# A Two-Helix Minibinder Against an Actinomycete Phosphotransferase

The target is a phosphotransferase from Actinomycetes, and the sequence shown may be only one domain of it. The binder is a 63-residue minibinder.

Target sequence: MHADEATITAELVRRLVGEQFPAWADLPIGRVESSGTVNAIFRLGETMCVRLPRTKGGVKALLREQEWLPRLAPLLPVPAPELLGRGRPGDIFPWPWSVHGWLDGAHPAPDAAADIATDLAELVAAFRRVPLRDGPASYRGGTLANVDAATRAAIADLEADLDTALATALWDESVGAPAWDGPPSWAHSDLLPANLLVADGRLTGVLDFGTAGLGDPSCDLMPAWTVLSADARGTFREAVGVDDASWLRGRGWALSMALLGLPYYRESNPPFAAMCRRTIDAVLTDADG

Starting binder: MAKKYSREELLASLKDLLEDFEDLFEDFQDAVKRGDKAVAKDVMPQLIYVAKNIAYVIEQLLE

Computed backbone of the complex, before any changes:
Amino acid sequence: MHADEATITAELVRRLVGEQFPAWADLPIGRVESSGTVNAIFRLGETMCVRLPRTKGGVKALLREQEWLPRLAPLLPVPAPELLGRGRPGDIFPWPWSVHGWLDGAHPAPDAAADIATDLAELVAAFRRVPLRDGPASYRGGTLANVDAATRAAIADLEADLDTALATALWDESVGAPAWDGPPSWAHSDLLPANLLVADGRLTGVLDFGTAGLGDPSCDLMPAWTVLSADARGTFREAVGVDDASWLRGRGWALSMALLGLPYYRESNPPFAAMCRRTIDAVLTDADG
Amino acid sequence: MAKKYSREELLASLKDLLEDFEDLFEDFQDAVKRGDKAVAKDVMPQLIYVAKNIAYVIEQLLE
Repeated sequence: MHADEATITAELVRRLVGEQFPAWADLPIGRVESSGTVNAIFRLGETMCVRLPRTKGGVKALLREQEWLPRLAPLLPVPAPELLGRGRPGDIFPWPWSVHGWLDGAHPAPDAAADIATDLAELVAAFRRVPLRDGPASYRGGTLANVDAATRAAIADLEADLDTALATALWDESVGAPAWDGPPSWAHSDLLPANLLVADGRLTGVLDFGTAGLGDPSCDLMPAWTVLSADARGTFREAVGVDDASWLRGRGWALSMALLGLPYYRESNPPFAAMCRRTIDAVLTDADG
Repeated sequence: MAKKYSREELLASLKDLLEDFEDLFEDFQDAVKRGDKAVAKDVMPQLIYVAKNIAYVIEQLLE
């Protein structure tokens, strides 16, 4: 964790909550360990948490989440956080912030099984059926052109760490897939283990709606490689029922995310880097026929 | 071998990339002004990746 975590403290949060939500002023506050630098997260009592952005980009994502989470959550088959409070900018913290209901569960383990595959497929299908037509653009709803040059550079930089000929061939296949020709559809666009909760072998939560929006929904297929075991991947593919082109584009998003993330997070976020490594391996092994 | 993208896809990609670049640049500028080395370190490689993709998309549009 970086020095900026020390700047947003439990004492700061206590002051914010006491000033803006006095009914909750006496609840205990404790920092939640986070895998990212975008938001600081604190428990607020047993049933809530506080989310505070660390960057201007984080403010934009938080405001979009405040707008769309309440409208999306009732349409999903998996619990999403309840928005309980909209914190205002002020003298001691210059940005908006949020109070959410806390969702119990752990993030999926690396070898997530077939039971979760079916739950994930249902979640993906539910996003695609969201009838809200005027949403924002999703984070990964565009074309793989958006990441193509960076992805190829990352393959080259990882020459000692992976089969670059195979990675390039698989990337070429994903880029070569026909473009999305359906209507813009809702996607979460960041379905990584850190944004999912599991309990008792089932998917019990989906988090972080600042990336959700309209576009090519194929990015929501990333959990096939970022979350699921090889055995469970087939179950997921059958349950989502997408065409081959969509599957190839989704694999492309998973491969690109992992290739770009691995060297970047190796030092600062080893668990995320490990997920990226496993995702690269999953893509390369899955295609190795 | 990468397949060529349509002109429409490239223009859409360029619009997306320019928005991303602007957002990341604002985060970088703010982090530098505040002396927040952790955020600046986090954002700078992302700016580089987006810039590489912008340059590539512009080159393809020149075809």

Every structure here was modelled, and whether a substitution helped, hurt or left binding unchanged was likewise judged by computation, not by measurement.

## The N-terminal loop and the start of the second helix

The first variant, K4Y/D42E, changed two binder residues of the starting design, one in the N-terminal loop and one early in the second helix. The interface with the target after K4Y/D42E was predicted to be more stable, so both substitutions were carried forward. Binder K4 had made no lasting contact. Y4 hydrogen-bonded to target D172 and lay against target V175 and G176. Binder D42 had hydrogen-bonded to target T37 and Y264; E42 gave up those side-chain bonds, rested against target G36, and kept a backbone hydrogen bond to Y264. The new contacts at Y4 plausibly helped, since tyrosine offers both an aromatic ring and a polar hydroxyl, but the two substitutions were not separated.

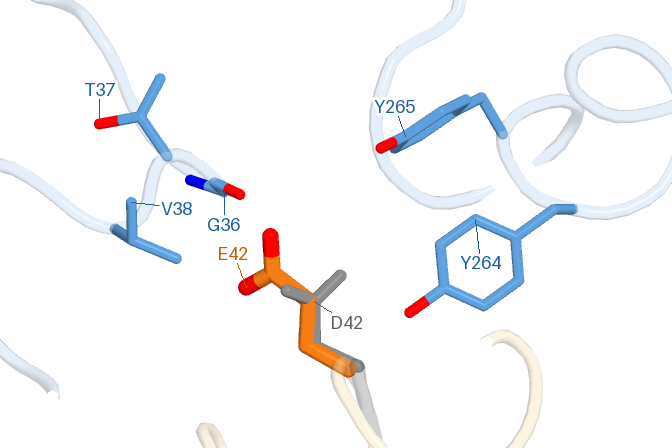
Close-up of D42E, with the old side chain in gray, the new one in orange, and target residues G36, T37, V38, Y264 and Y265 in blue. In every panel, a dashed line is a polar contact in that particular model; the text counts only contacts that most of the models share.

## The two ends of the first helix

E9F/D30N was assessed next, on the incumbent with Y4 and E42; the binder was predicted to underperform it by a wide margin, and the incumbent stood. Both positions are in the binder's first helix. E9 had sat against target T143, and D30 against target K56. For the variant, the model could not settle on a trustworthy placement of the binder, so there are no new contacts to interpret. Both substitutions removed a negative charge, and losing the one beside the positively charged K56 may have mattered. That remains a guess, because the pair was tested together.

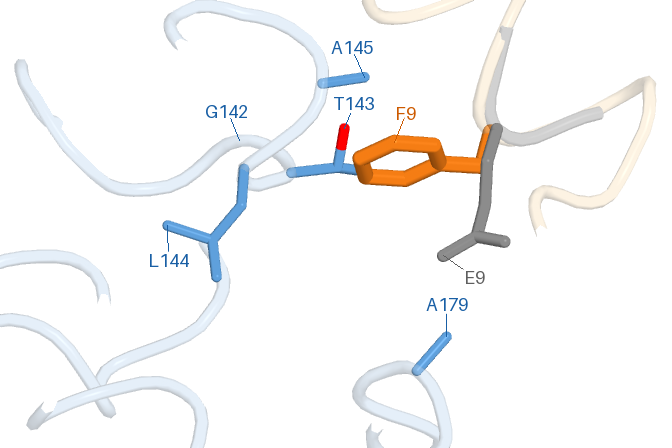
Close-up of E9F, laid onto the earlier design's pose, with target residues G142, T143, L144, A145 and A179.

## The second helix beside target Y264

Against the incumbent, E42S was predicted to lose on binding, and E42 was retained. This variant tested position 42 by itself. S42 kept the backbone hydrogen bond to target Y264, as one might expect, since that bond does not depend on the side chain. What disappeared was the contact with target G36. Serine is shorter than glutamate and carries no charge, so the likeliest reading is that it reached too little of the target's surface.

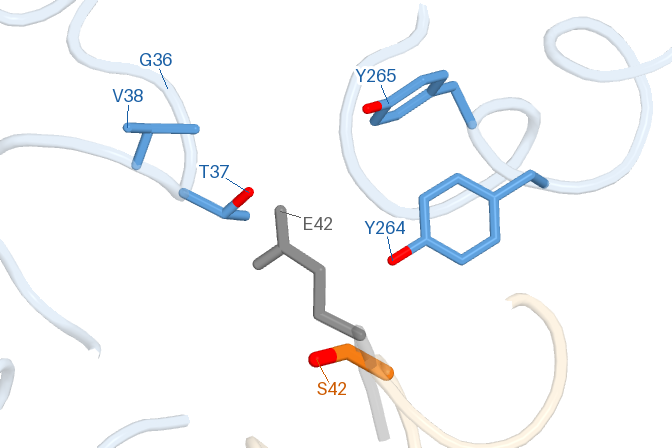
Close-up of E42S, with target residues G36, T37, V38, Y264 and Y265.

One position earlier in the same helix, the next variant introduced K41D into the incumbent, and what the prediction showed was steady binding. The substitution was not carried forward. K41 had made a backbone hydrogen bond to target Y264, whereas D41 only grazed that residue. Elsewhere, binder E42 settled against Y264 and binder Y5 lost its contact with target V175. These small gains and losses may have offset one another, even though the side chain's charge had been reversed.

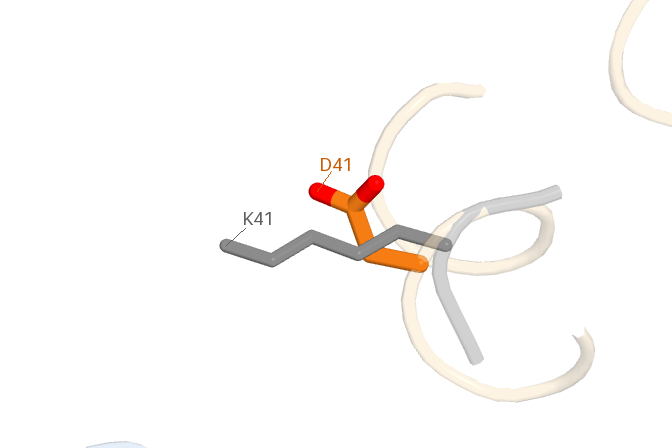
Close-up of K41D, where no target residue is close enough to be drawn.

Further along the helix, the next substitution was Y49N, and here is the takeaway: binding was predicted to improve. N49 joined Y4 and E42 in a new incumbent. The contacts do not explain why. Y49 had lain against target A150 and L260, while the smaller, polar N49 touched only A150. Nearby, binder N53 also lost its hydrogen bond to the backbone of target D148. On contacts alone, a reader might well have expected the opposite result, which is a useful reminder that a list of contacts is not a full account of binding.

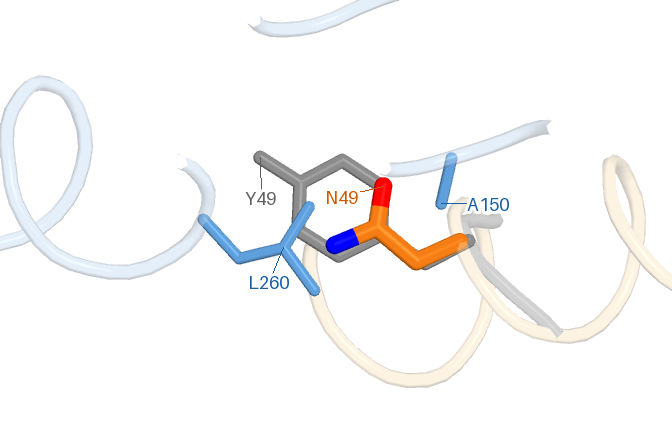
Close-up of Y49N, with target residues A150 and L260.

The A38E variant was built from this new incumbent. Toward the target, it was predicted to be neither stronger nor weaker, so A38 stayed. This position is at the beginning of the second helix, where A38 had made no steady contact. The longer E38 lay against target T37. One added contact with a small residue was probably too little to shift the balance.

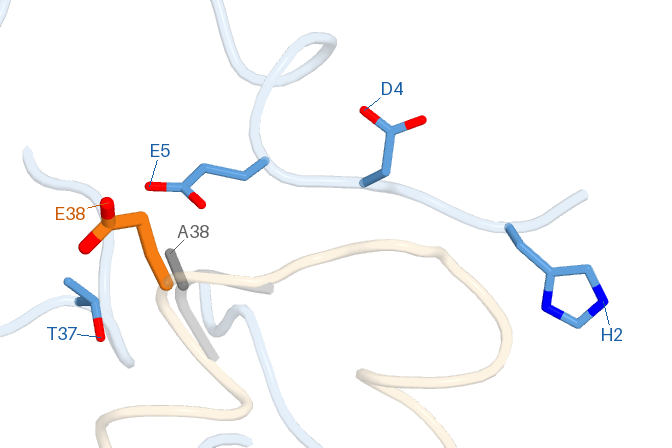
Close-up of A38E, with target residues H2, D4, E5 and T37.

Position 45 faces target Y264 from the same helix. The interface with the target after P45F was predicted to be about as stable as before, and P45 was kept. Proline had already rested against Y264; phenylalanine did the same and added target L260. An aromatic ring suits such neighbours, yet the proline may already have supplied most of what this spot could offer.

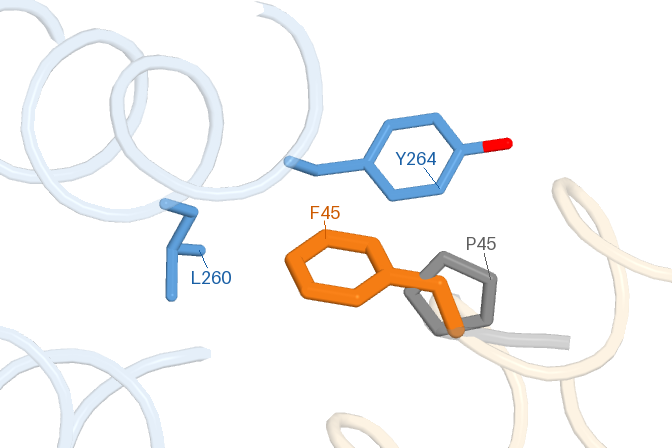
Close-up of P45F, with target residues L260 and Y264.

## The polar face of the first helix

D16E/D27Q was assessed on the same incumbent; the binder was predicted to underperform it, and neither substitution was kept. Both residues belong to the first helix. E16 preserved the hydrogen bond that D16 had made to target N146. The larger change was at position 27. D27 had hydrogen-bonded to the backbone of target K56 and G57 while lying against target T55. Q27 hydrogen-bonded to T55 instead and touched T55 and G57. Glutamine is neutral, so the loss of a negative charge close to K56 may have contributed, though this variant alone cannot assign the blame.

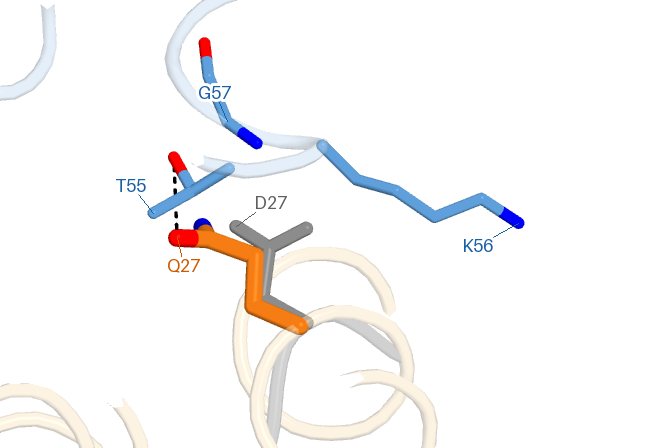
Close-up of D27Q, with target residues T55, K56 and G57.

Against the incumbent, D20R/K41D was predicted to win on binding, and both substitutions were carried forward alongside Y4, E42 and N49. D20, in the first helix, had made no steady contact. R20 reached target Y139, lying against it and hydrogen-bonding to its backbone. Position 41 made no steady contact before or after, and binder E42 gained a contact with target Y265. Arginine's length and its many hydrogen-bonding groups plausibly account for the new contact with Y139. K41D had looked neutral by itself in an earlier incumbent, which points toward D20R as the source of the gain, but D20R was never tested alone.

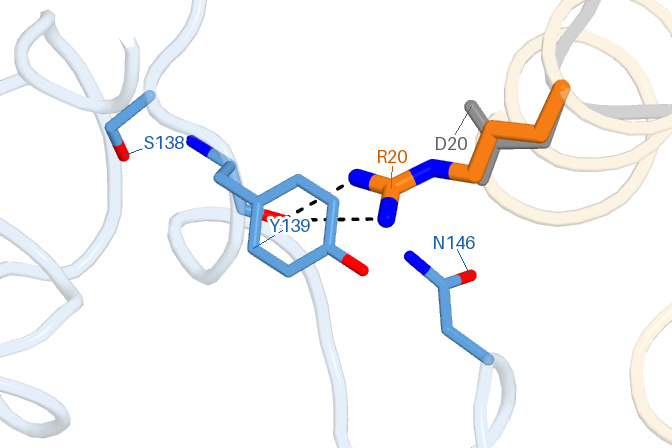
Close-up of D20R, with target residues S138, Y139 and N146.

## Target R54, Y264 and N146

The next variant introduced A38E/P45F into the new incumbent, and what the prediction showed was again steady binding; neither substitution was kept. A38 had only brushed target T37, while E38 formed a salt bridge with target R54. F45 lay against target Y264, just as P45 had. Binder D36 also came to rest against target A6, and binder E42 against Y264. Opposite charges make the E38–R54 pairing sensible, but a salt bridge at a surface can cost about as much in lost water contacts as it returns, which may be why no gain appeared.

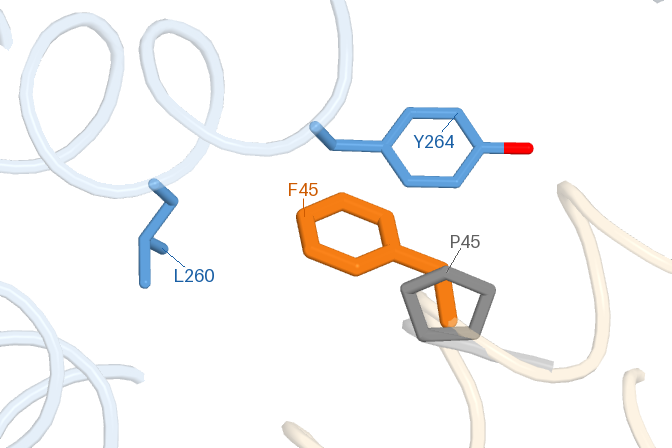
Close-up of P45F in the A38E/P45F variant, with target residues L260 and Y264.

D16E/A38E came next, and the takeaway was that binding was predicted to hold steady, leaving the incumbent unchanged. E16 again kept the hydrogen bond to target N146, and E38 again formed the salt bridge with target R54. Aspartate and glutamate carry the same charge and differ modestly in length, so position 16 plausibly accommodates either. This also makes D16E a less likely culprit in the weaker D16E/D27Q variant, although the two backgrounds differed.

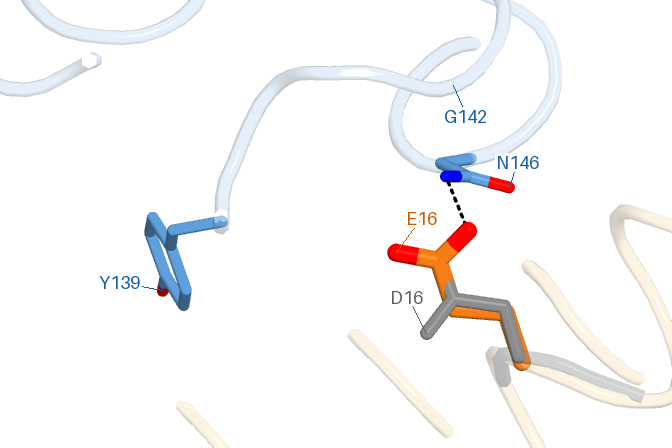
Close-up of D16E, with target residues Y139, G142 and N146.

The S13N/N53E variant was built from the same incumbent, with one substitution in each helix. Toward the target, it was predicted to be much the weaker binder, and it was set aside. S13 had hydrogen-bonded to target N146, but N13 made only fleeting contact with N146 and A145. N53 had hydrogen-bonded to the backbone of target N146, A149 and A150; E53 kept the last two bonds and lost the one to N146. The disturbance spread: binder Y4 lost its hydrogen bond to D172 and its contact with G176, and binder Y5 lost its contact with L144. Scattered new contacts, among them binder V39 with target R54 and D41 with target S268, did not compensate. The loss of polar contacts with N146 is a reasonable suspect, but the two substitutions cannot be told apart.

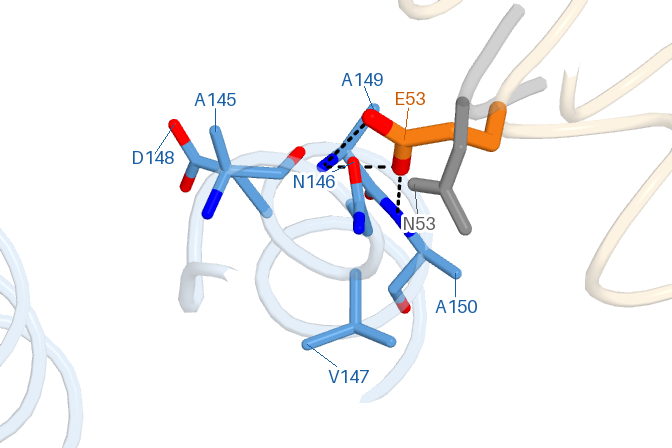
Close-up of N53E, with target residues A145, N146, V147, D148, A149 and A150.

## The outer positions of the second helix

P45F was now tried by itself in the incumbent with R20 and D41. The interface with the target was predicted to be about as stable as before, and P45 remained. F45 kept the contact with target Y264. Binder E42 gained a hydrogen bond to target T37 but lost its contact with Y265, and binder E26 lost its salt bridge with target K56. As before, exchanging one nonpolar side chain for another against Y264 seemed to make little difference.

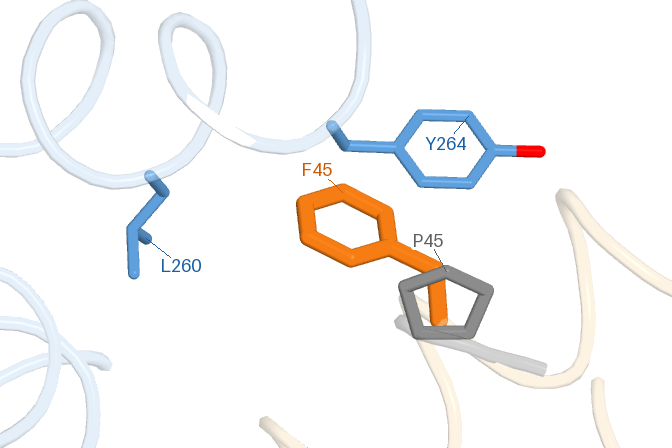
Close-up of P45F in the later incumbent, with target residues L260 and Y264.

M44F was assessed at the neighbouring position; the binder was predicted to perform like the incumbent, which did not change. Neither M44 nor F44 made a steady contact with the target. A substitution that adds bulk without reaching the partner gives little reason to expect a change in binding.

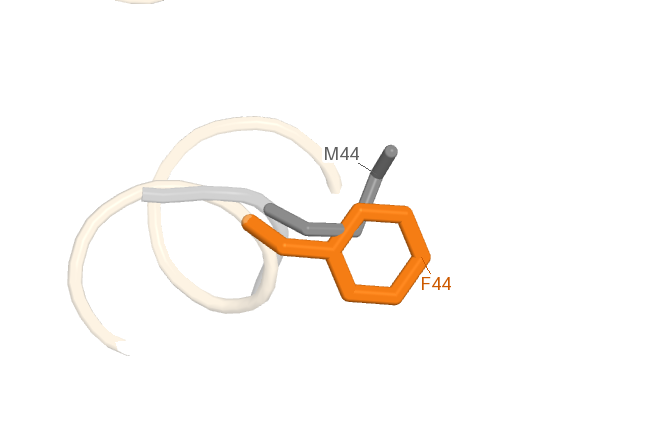
Close-up of M44F, where no target residue is close enough to be drawn.

Against the incumbent, A38E by itself was predicted to tie on binding, and A38 stayed. E38 replaced a glancing contact with target T37 by a salt bridge with target R54. The attraction between opposite charges was there, but whatever it contributed was apparently balanced by its cost.

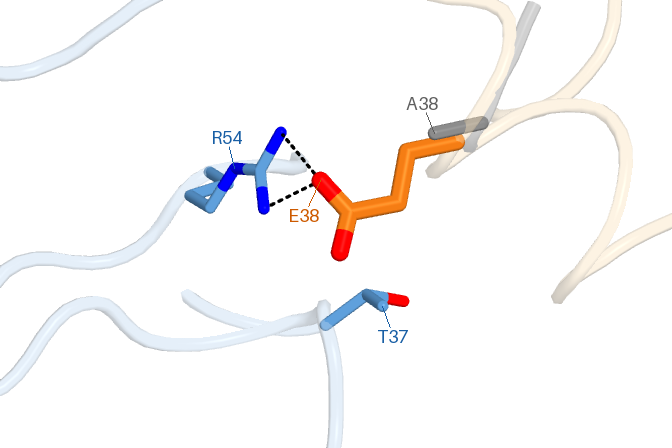
Close-up of A38E in the later incumbent, with target residues T37 and R54.

## The binder's tyrosines beside target D148

Y5R/Y56K replaced two aromatic residues with positively charged ones, Y5 in the N-terminal loop and Y56 late in the second helix. With this pair introduced into the incumbent, what the prediction showed was much looser binding, and both tyrosines were retained. Y5 had lain against target L144, A145, D148 and V175 and hydrogen-bonded to D148. R5 kept none of that, making only a hydrogen bond to target N146. Y56 had touched target D148 and A149; K56 touched only A149. Binder Y4 also lost its contacts with D172, V175 and G176. A positive charge might have seemed a good match for the acidic D148, but neither new side chain contacted it. The lost aromatic contact with a largely nonpolar patch may explain the drop, though the share owed to each substitution is unknown.

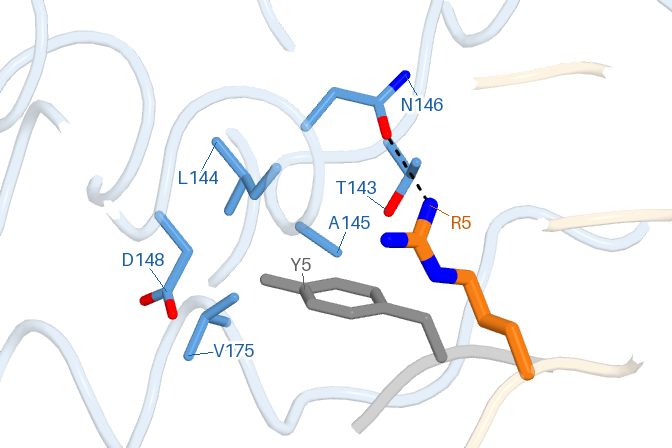
Close-up of Y5R, with target residues T143, L144, A145, N146, D148 and V175.

## The best design

The best design overall was the incumbent carrying K4Y, D20R, K41D, D42E and Y49N. It was predicted to be a far better binder than the starting design.

Best binder: MAKYYSREELLASLKDLLERFEDLFEDFQDAVKRGDKAVADEVMPQLINVAKNIAYVIEQLLE

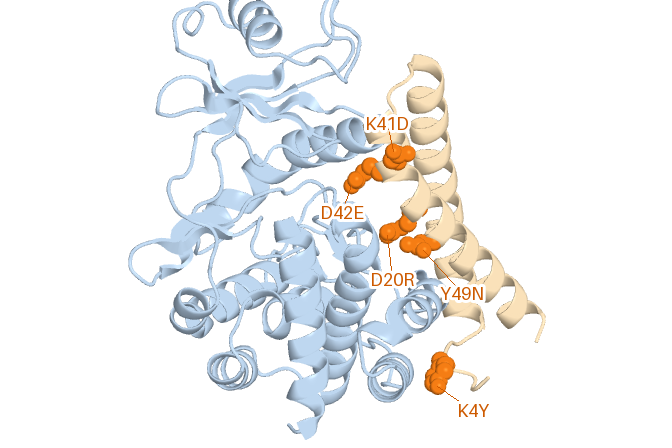
The whole final complex, with the target in pale blue, the binder in pale orange, and the side chains that differ from the starting design as orange spheres.

## What this target wants from a binder

The predictions favor aromatic side chains that also carry a polar group in the N-terminal loop. Y4 and Y5 sit by target L144, V175 and G176 while hydrogen-bonding to D172 and D148, and Y56 adds contact near D148 and A149. Replacing Y5 and Y56 together with positive residues is best avoided.

Around target N146, they favor compact polar side chains: S13 and N53, with an acid of either length at position 16. Changing S13 and N53 together was costly, though which mattered more is unresolved.

Along the first helix, negative charge suits the stretch facing target K56 and K60. D23 and E26 form salt bridges there, and D27 hydrogen-bonds to the backbone; removing charge at 27 or 30 appeared only in weaker variants, always with a second substitution. At position 20, a long arginine that can reach Y139 is favored, with the caution that it arrived together with K41D.

In the second helix, position 42 favors glutamate over serine, and position 49 favors asparagine over tyrosine, for reasons the contacts do not reveal. Positions 38, 44 and 45 tolerated what was tried, so they offer freedom more than strength. Extra bulk, or even a new salt bridge, is not a gain in itself: the predictions favor protecting the tyrosines and the polar contacts with N146 before decorating the edges.